# Mutating a nanobody against a dinitrogenase iron-molybdenum cofactor biosynthesis domain

The target was a dinitrogenase iron-molybdenum cofactor biosynthesis domain-containing protein from Thermotogota, and the binder a 124-residue nanobody. All structures and binding outcomes here were calculated, and none came from an experiment. Numbering is sequential along each chain rather than by an antibody scheme.

Target: MKVLVTAEGDTAQASVCGRLARAPYFLIYDTQTEQWTSYANPYQQEHGMGSRFAQFAAQKGVQVVLGAAPGPNAKAALDTLGIKFALATGVTAQEALSQYLATHA

Starting nanobody: QVQLVESGGGLVQAGGSLRLSCAASGRTLGILYMGWFRQAPGKEREFVAAISRLGLKTYYADSVKGRFTISRDNAKNTVYLQMNSLKPEDTAVYYCAAALFLDPATGTGKAAYWGQGTQVTVSS

This is the structural model for those sequences.
């Protein structure tokens, strides 16, 4: 399964961003390959980011998003696409992933 | 709460082999990396080796590459360190570590859980 973490930097050691759809980086972990892939968010300041974020996650085959609480538009878009969300704050991307798997595996 | 129990330390002649074991118990499902650190007298604890949960990723300190092999048995929640071609410089207390947050680019890491350590002594 693929898990997306919204982050302040492009490595798993980066802090989870306090903004979901407007985070500077999206980090995707594949539990089957144990690989992280980073994506810079080129649309950080654009309109409609809740829907664009959810569509990006869906396009990448993401099943779970970890990060700050979504706004109503982001939440609705994630729900429509069947993408789960779990809150993660005050930790690195790697810590957020570890904590999620401890409680949902 | 994760508990780590190390075994397999001891005295061995230079050029010999030794296999360390670390059994993990408790809430192990979220542990992405396990591994080994070592500390010689008067030195700082240093990274030795790490293995990912599925075993698809392994990392070694340069000083042990080609001589040490990390492996795991997920059915037993146990990680092994096979140490071959041992040198007096390998003499240290070896610590099992779990929930490692590794930075392979800098060769640094931290762990959430530590074992009590096991002594490895390599005589010349």
């Amino acid at each position: 399964m693929k898990v997306l973490v919204t982050a302040e930097g492009d490595t798993a050691q980066a802090s989870v961003c306090g903004r979901l759809a407007r985070a500077p980086y999206f980090l995707i972990y594949d539990t089957q390959t144990e690989q992280w892939t980073s994506y810079a968010n080129p649309y950080q300041q654009e309109h409609g980011m809740g829907s664009r974020f959810a569509q990006f996650a869906a396009q990448k085959g993401v099943q779970v998003v970890l990060g700050a609480a979504p706004g109503p538009n982001a939440k609705a878009a994630l729900d429509t696409l069947g993408i789960k969300f779990a809150l993660a704050t005050g930790v690195t991307a790697q810590e957020a992933l570890s904590q999620y798997l401890a409680t949902h595996a | 709460q994760v508990q780590l129990v190390e075994s397999g330390g001891g005295l061995v002649q230079a050029g010999g082999s030794l296999r360390l074991s670390c059994a993990a118990s408790g809430r192990t499902l979220g542990i992405l990396y396990m591994g080994w650190f070592r500390q010689a007298p008067g030195k700082e604890r240093e990274f030795v080796a790490a293995i990912s949960r599925l075993g698809l990723k392994t990392y070694y300190a340069d000083s042990v590459k080609g001589r040490f092999t990390i492996s795991r048995d997920n059915a037993k929640n146990t990680v092994y360190l096979q140490m071959n071609s041992l040198k007096p410089e390998d003499t240290a207390v070896y610590y099992c570590a779990a929930a490692l947050f590794l930075d392979p680019a800098t060769g640094t890491g931290k762990a959430a859980y530590w074992g009590q350590g096991t002594q490895v002594t390599v005589s010349s």

CDR1 initially lay along the target's C-terminal helix and tail: Leu29 touched Ala105, the Gly30 backbone hydrogen-bonded to Ser98, and Leu32 rested against Leu97 and Ser98. CDR2 surrounded the target's strand residue Glu34, bonding through Ser52 and the backbone of Arg53, Leu54 and Leu56. In CDR3, Phe101 covered the target's Gln94 and Glu95, Leu102 and Asp103 met its loop residue Gln13, and Lys110 formed a salt bridge with Glu95. This design was the first reference, and each mutant was compared with the best design up to that point.

## 1. L32G/Y33F/L102P

L32G/Y33F/L102P sharply reduced predicted binding. The mutant could not be placed reliably, so any explanation is inferred from the reference. Glycine removed the CDR1 side chain lying against the target's Leu97 and Ser98, while proline constrained the CDR3 backbone that had bonded to Gln13. The binder's Tyr33 had only grazed Gln94.

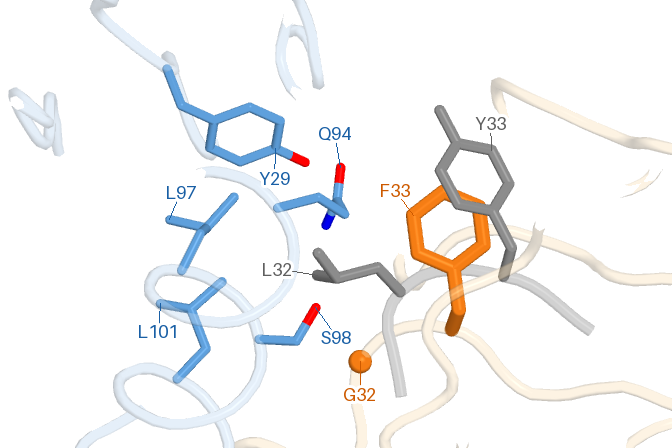
L32G and Y33F near target Gln94, Leu97 and Ser98, with old side chains gray, new ones orange and target residues blue. Throughout, dashed lines are the polar contacts of just the one model drawn; the discussion ignores those that don't recur across predictions.

## 2. L56I/K57N/F101Y

With L56I/K57N/F101Y, predicted affinity decreased, and the binding mode became uncertain. Beta-branched isoleucine may have disturbed the CDR2 turn against the target's Thr33 and Glu34, or the added hydroxyl may have fitted poorly over Gln94 and Glu95. Lys57 had had little contact to lose.

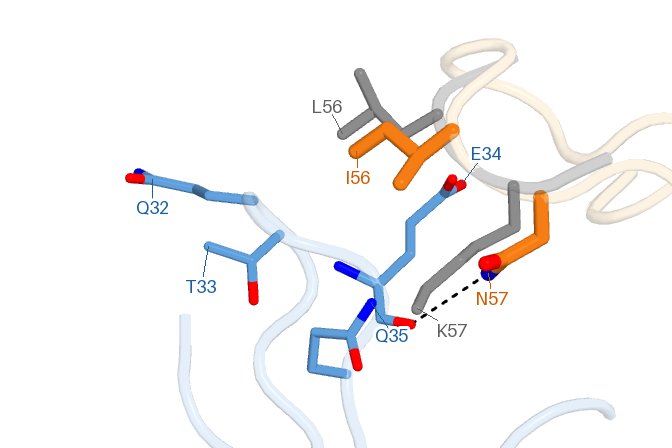
L56I and K57N beside target Thr33, Glu34 and Gln35.

## 3. L29N/S52T/K57H

L29N/S52T/K57H improved predicted binding and became the reference. In CDR1, Asn29 traded leucine's contact with the target's Ala105 for a hydrogen bond to the backbone of Leu101. Thr52 kept serine's bond to Glu34 and added packing, plausibly through its methyl group. His57 settled against Glu34 and Gln35, which lysine had only brushed, and bonded to the Thr33 backbone.

The binder's Tyr33 and Leu100 also engaged Gln94, although Leu32 left Ser98. Any of the mutations could have contributed.

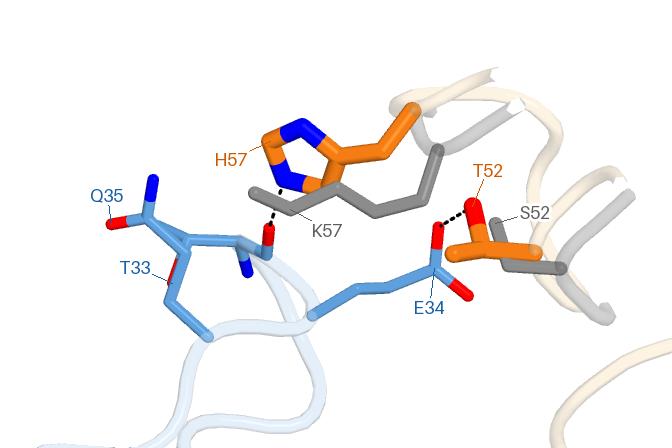
K57H and S52T beside target Thr33, Glu34 and Gln35.

## 4. I31A/L56A/L100F

The calculation disfavored I31A/L56A/L100F. Ala31 just reached the target's Ser98, and Ala56 held Glu34 but lost Thr33. Phe100 leaned on Ser98 in place of leucine's backbone bond to Gln94, which also lost contact with the binder's Tyr33. New backbone bonds from Gly55 to Glu34 and from Leu102 to Gln94 apparently did not compensate.

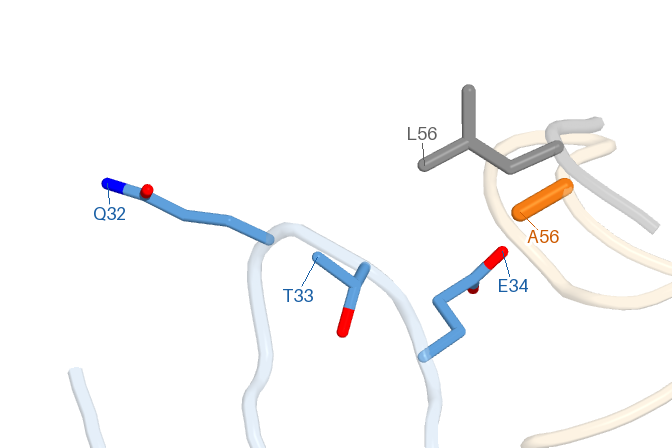
L56A near target Gln32, Thr33 and Glu34.

## 5. G30V/T52Y/L102D

G30V/T52Y/L102D was much less likely to bind, by the model, and found no dependable orientation. Valine added bulk where the Gly30 backbone had met the target's Ser98. Tyrosine was probably too long to reproduce threonine's bond to Glu34, and aspartate put a charge into the segment bonding to Gln13.

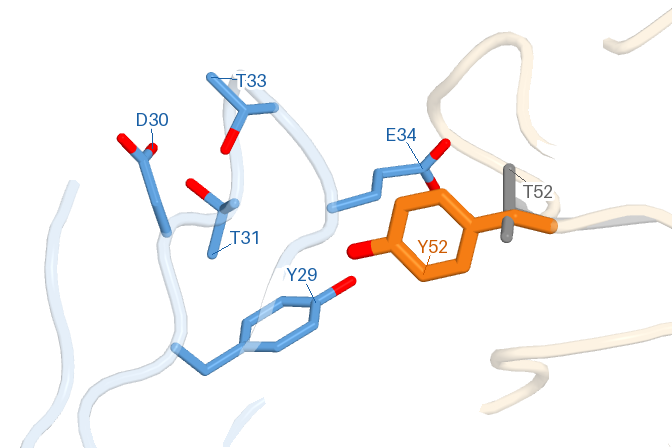
T52Y overlaid on the reference pose, near target Tyr29, Thr33 and Glu34.

## 6. N29Q/L32I/L54V

Predicted affinity fell steeply for N29Q/L32I/L54V, leaving no trustworthy complex. Glutamine lengthened the side chain that had bonded to the target's Leu101, and the leucines against Leu97 and Glu34 became beta-branched. These were conservative mutations, suggesting that shape mattered as well as chemistry.

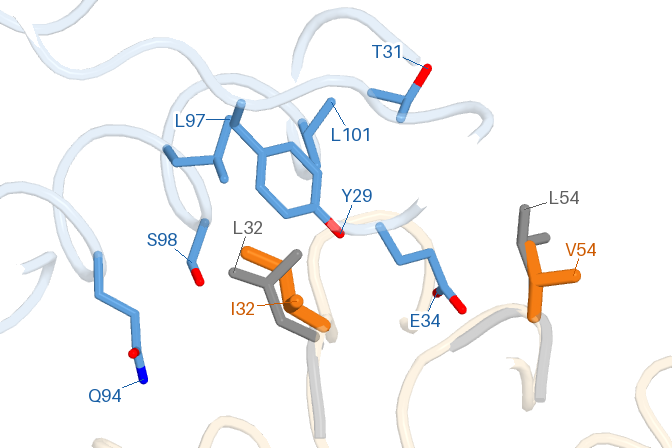
L32I and L54V near target Glu34, Leu97 and Ser98.

## 7. T52Y/L54G/F101M

T52Y/L54G/F101M was strongly disfavored by the calculation, with its placement unresolved. The target's Glu34 faced a bulky ring at binder position 52 and no side chain at 54. In CDR3, flexible methionine replaced the ring that had rested against Glu95.

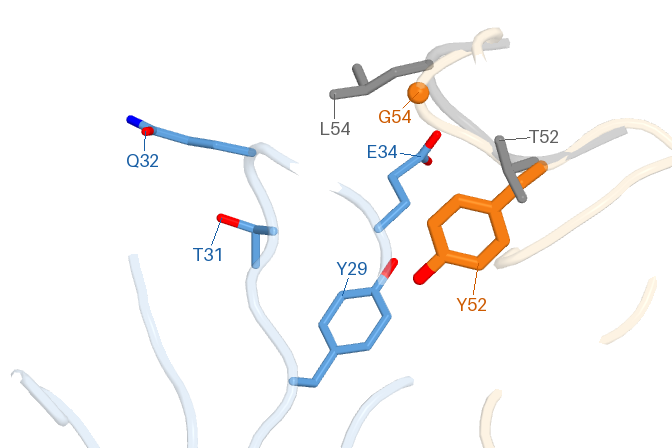
T52Y and L54G superposed on the reference pose, near target Thr31, Gln32 and Glu34.

## 8. N29Y/G30Y/T52I

For N29Y/G30Y/T52I, predicted binding was greatly reduced and no convincing pose emerged. Adjacent tyrosines may have crowded CDR1 against the target helix at Ser98 and Leu101. Isoleucine kept threonine's branching but lacked a hydroxyl to offer Glu34.

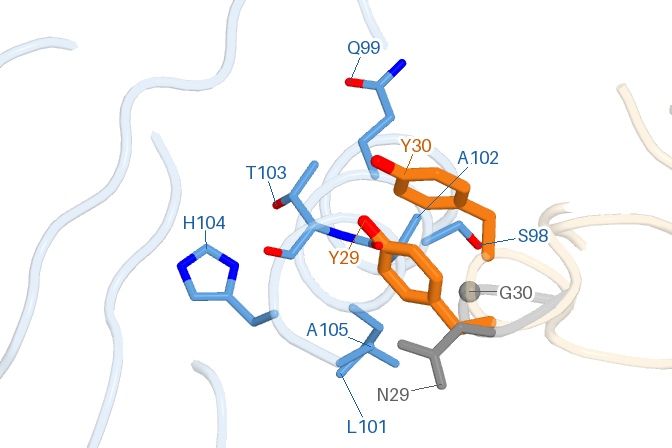
N29Y and G30Y laid onto the reference pose, near target Ser98, Leu101 and Ala102.

## 9. R53N/H57R/L100P

R53N/H57R/L100P caused a large decrease in predicted affinity. Asn53 preserved the backbone bond to the target's Glu34. Arg57 bonded to Gln35 but gave up histidine's contacts with Thr33 and Glu34. Pro100, which has no amide hydrogen, lost the backbone bond to Gln94 and merely skimmed Ser98, and the binder's Tyr33 also left Gln94. Both the strand and helix contacts therefore suffered.

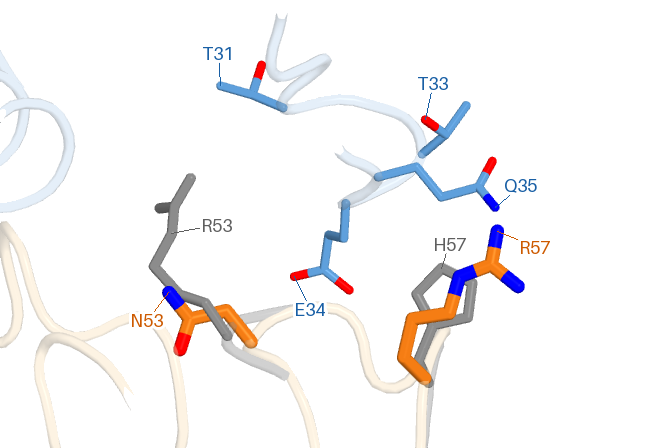
H57R and R53N beside target Thr33, Glu34 and Gln35.

## 10. N29S/F101Y/L102E

The model made N29S/F101Y/L102E far less likely to bind and could not position it with confidence. Serine may have been too short to reach the target's Leu101 backbone. CDR3 gained a hydroxyl and a negative charge near the acidic Glu95, a potentially repulsive arrangement.

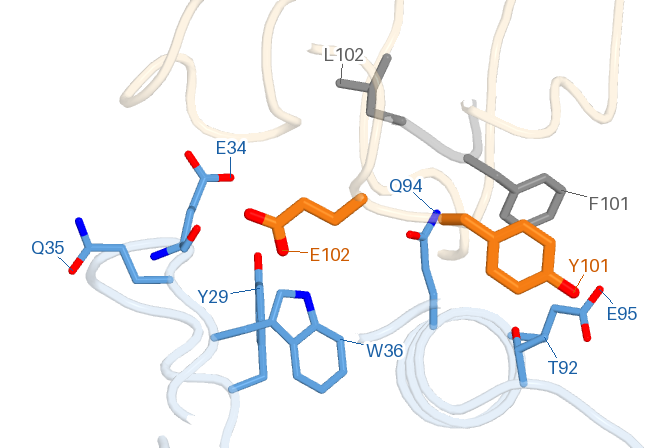
F101Y and L102E overlaid on the reference pose, near target Thr92, Gln94 and Glu95.

## 11. L100F/D103N/G109A

L100F/D103N/G109A greatly improved predicted binding and was carried forward as the reference. Phe100 gave up leucine's backbone bond to the target's Gln94 and lay against Glu95, taking over from Phe101. Neutral Asn103 nestled against Gln13, where aspartate had no longer held a steady contact. Ala109, like glycine, stayed off the target.

CDR1 gained too: Asn29 touched Ala102, Leu32 recovered Ser98, and Tyr33 hydrogen-bonded to Gln94. Since L100F had also been in the disfavored mutant 4, where its ring met Ser98, its effect may have depended on the accompanying mutations.

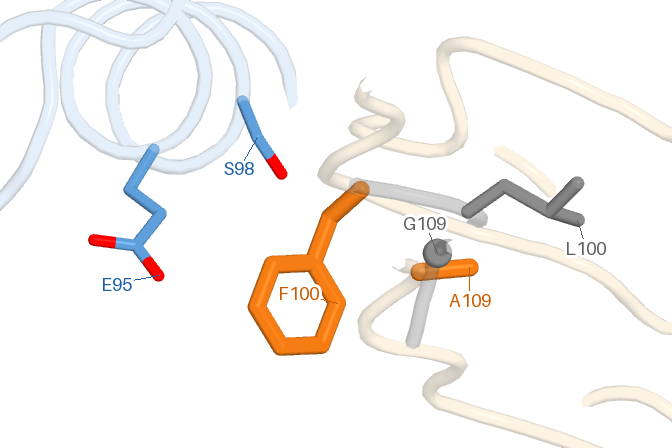
L100F and G109A near target Glu95 and Ser98, with the previous binder laid onto the new pose.

## 12. G30N/L32K/L54F

G30N/L32K/L54F markedly lowered predicted affinity, and the interface could not be defined. Lysine brought charge to the leucine site against the target's Gln94, Leu97 and Ser98, where burial would probably be costly. Asn30 and Phe54 added bulk to loops whose backbones had bonded to Ser98 and Glu34, respectively.

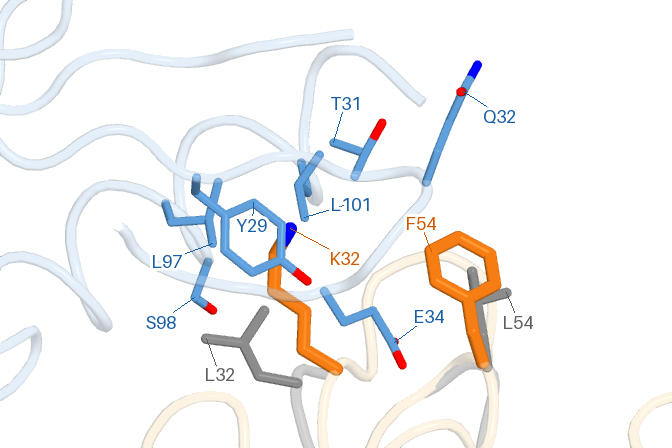
L32K and L54F superposed on the reference pose, near target Glu34, Leu97 and Ser98.

## 13. N29L/H57K/N103D

N29L/H57K/N103D, which restored three starting residues, was heavily disfavored by the calculation. Leu29 only skirted the target's Leu101, Ala102 and Ala105, whereas asparagine had sat against both alanines. Lys57 lost the Thr33 backbone bond and hardly reached Glu34 or Gln35, and Asp103 loosened from Gln13. Leu54 gained Gln32, apparently to little effect. This supported Asn29, His57 and Asn103 as a group without separating them.

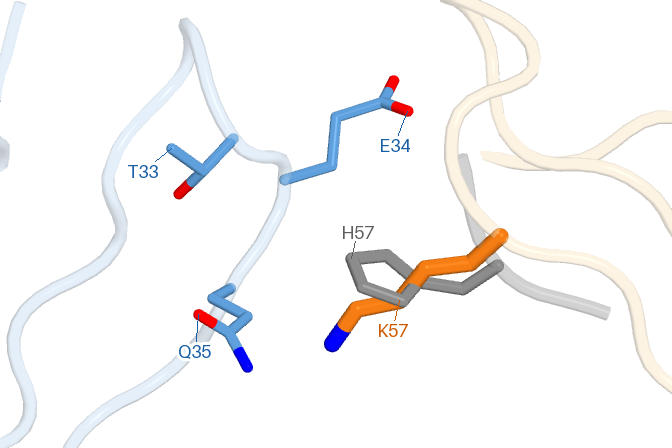
H57K beside target Thr33, Glu34 and Gln35.

## 14. Y33E/F101L/L102I

Predicted binding dropped substantially with Y33E/F101L/L102I, and no reliable arrangement was found. All three positions had engaged the target's Gln94. Glutamate removed the ring and hydroxyl of Tyr33, leucine shrank the surface that Phe101 had spread over Gln13, Thr92 and Gln94, and isoleucine may have disturbed the backbone bonds of Leu102.

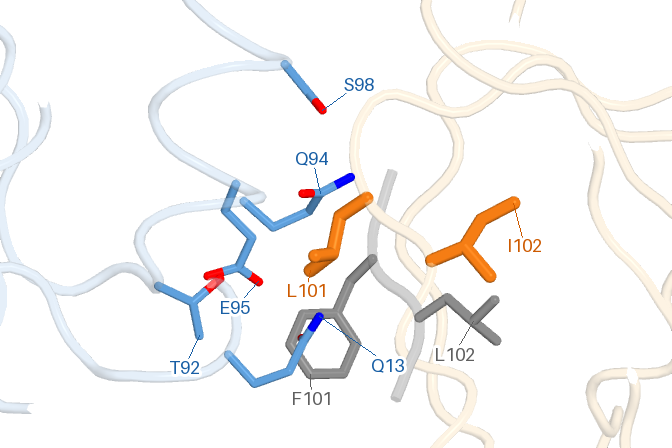
F101L and L102I near target Gln13, Thr92 and Gln94.

## 15. R27K/Y33F/L54E

R27K/Y33F/L54E left the nanobody much less likely to bind, by the model, with its position in doubt. Lysine may not have matched the bond from CDR1 Arg27 to the target's Ala102 backbone. Phenylalanine lacked the hydroxyl that had presumably bonded to Gln94, and Glu54 risked repulsion from Glu34.

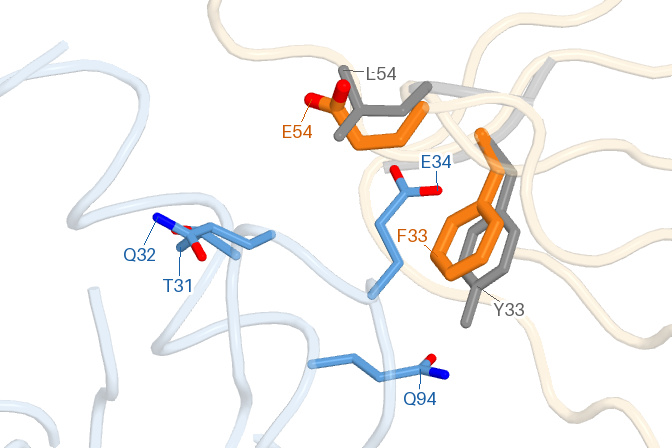
Y33F and L54E laid onto the reference pose, near target Glu34 and Gln94.

## 16. L56A/A99L/P104A

Predicted affinity increased with L56A/A99L/P104A, making it the reference. Ala56 kept the backbone bond to the target's Glu34 and shifted its packing from Thr33 to Glu34. Gly55 gained a backbone bond to Glu34, while His57 left Gln35. In CDR3, neither Leu99 nor Ala104 held the target steadily, though proline had grazed Gln13.

The smaller residue may have let CDR2 close around Glu34. However, mutant 4 had shown similar CDR2 contacts and been disfavored, so they did not fully explain the gain.

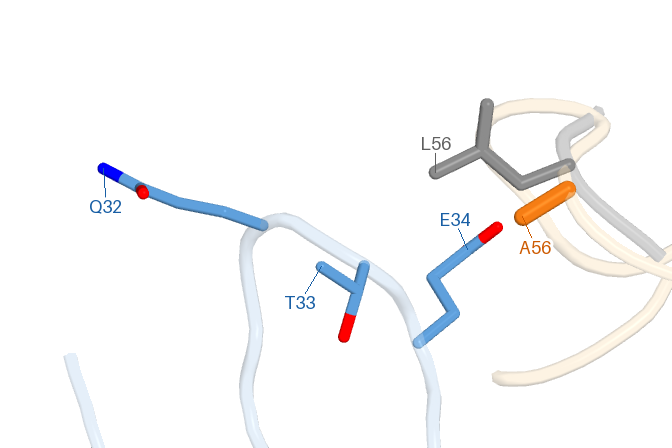
L56A near target Gln32, Thr33 and Glu34.

## 17. T52V/L54G/G55Y

T52V/L54G/G55Y severely reduced predicted binding and gave no credible pose. Valine kept threonine's shape without its hydroxyl, glycine removed the leucine against the target's Glu34, and tyrosine may have strained the turn at binder position 55. Each altered a residue that had bonded to Glu34.

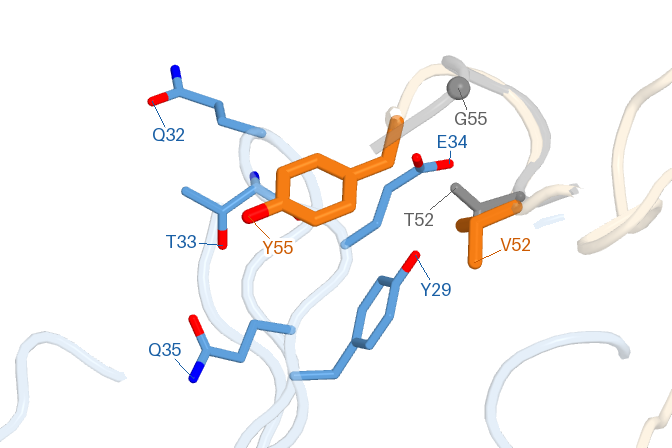
G55Y and T52V overlaid on the reference pose, near target Thr33, Glu34 and Gln35.

## The final design

Mutant 16 was the best overall, with a confidently modelled interface and much better predicted binding than the start. It carried L29N/S52T/L56A/K57H/A99L/L100F/D103N/P104A/G109A.

Final nanobody: QVQLVESGGGLVQAGGSLRLSCAASGRTNGILYMGWFRQAPGKEREFVAAITRLGAHTYYADSVKGRFTISRDNAKNTVYLQMNSLKPEDTAVYYCAALFFLNAATGTAKAAYWGQGTQVTVSS

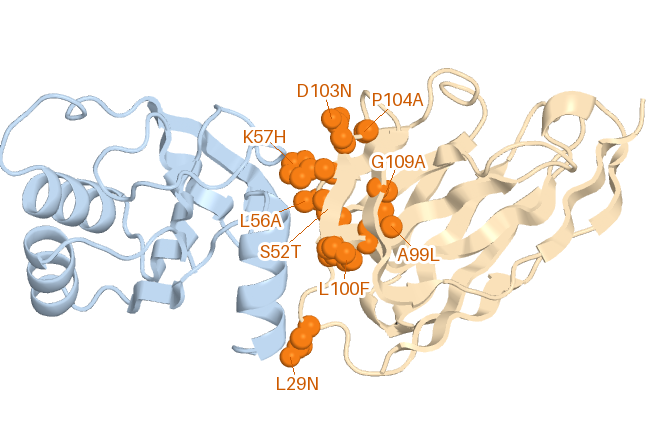
The final complex, with the target pale blue, the binder pale orange and side chains differing from the start as orange spheres.

## What this target wants

The predictions favored a CDR2 wrapped around the target's Glu34, using a small hydroxyl side chain at binder position 52, backbone hydrogen bonds from 53 to 56, leucine at 54 and glycine at 55. Alanine sufficed at 56, and histidine at 57 reached the target backbone.

Along the target helix, they favored binder Asn29 by Ala102, a bare Gly30 against Ser98, hydrophobic Leu32 against Leu97, and Tyr33 bonding to Gln94. In CDR3, they favored aromatic rings at 100 and 101 over Glu95 and Gln94, Leu102 with its backbone bonding to Gln13 and Gln94, and a neutral amide at 103. Lys110, never mutated, retained its salt bridge to Glu95.

The calculations argued against side chains at binder position 30, large or hydroxyl-free residues at 52, charge at 32, 33, 54 or 102, and proline at 100 or 102. Even conservative replacements of Leu32, Leu54 and Phe101 appeared only in disfavored mutants. Because mutations always came in threes, each single-position preference remains an inference.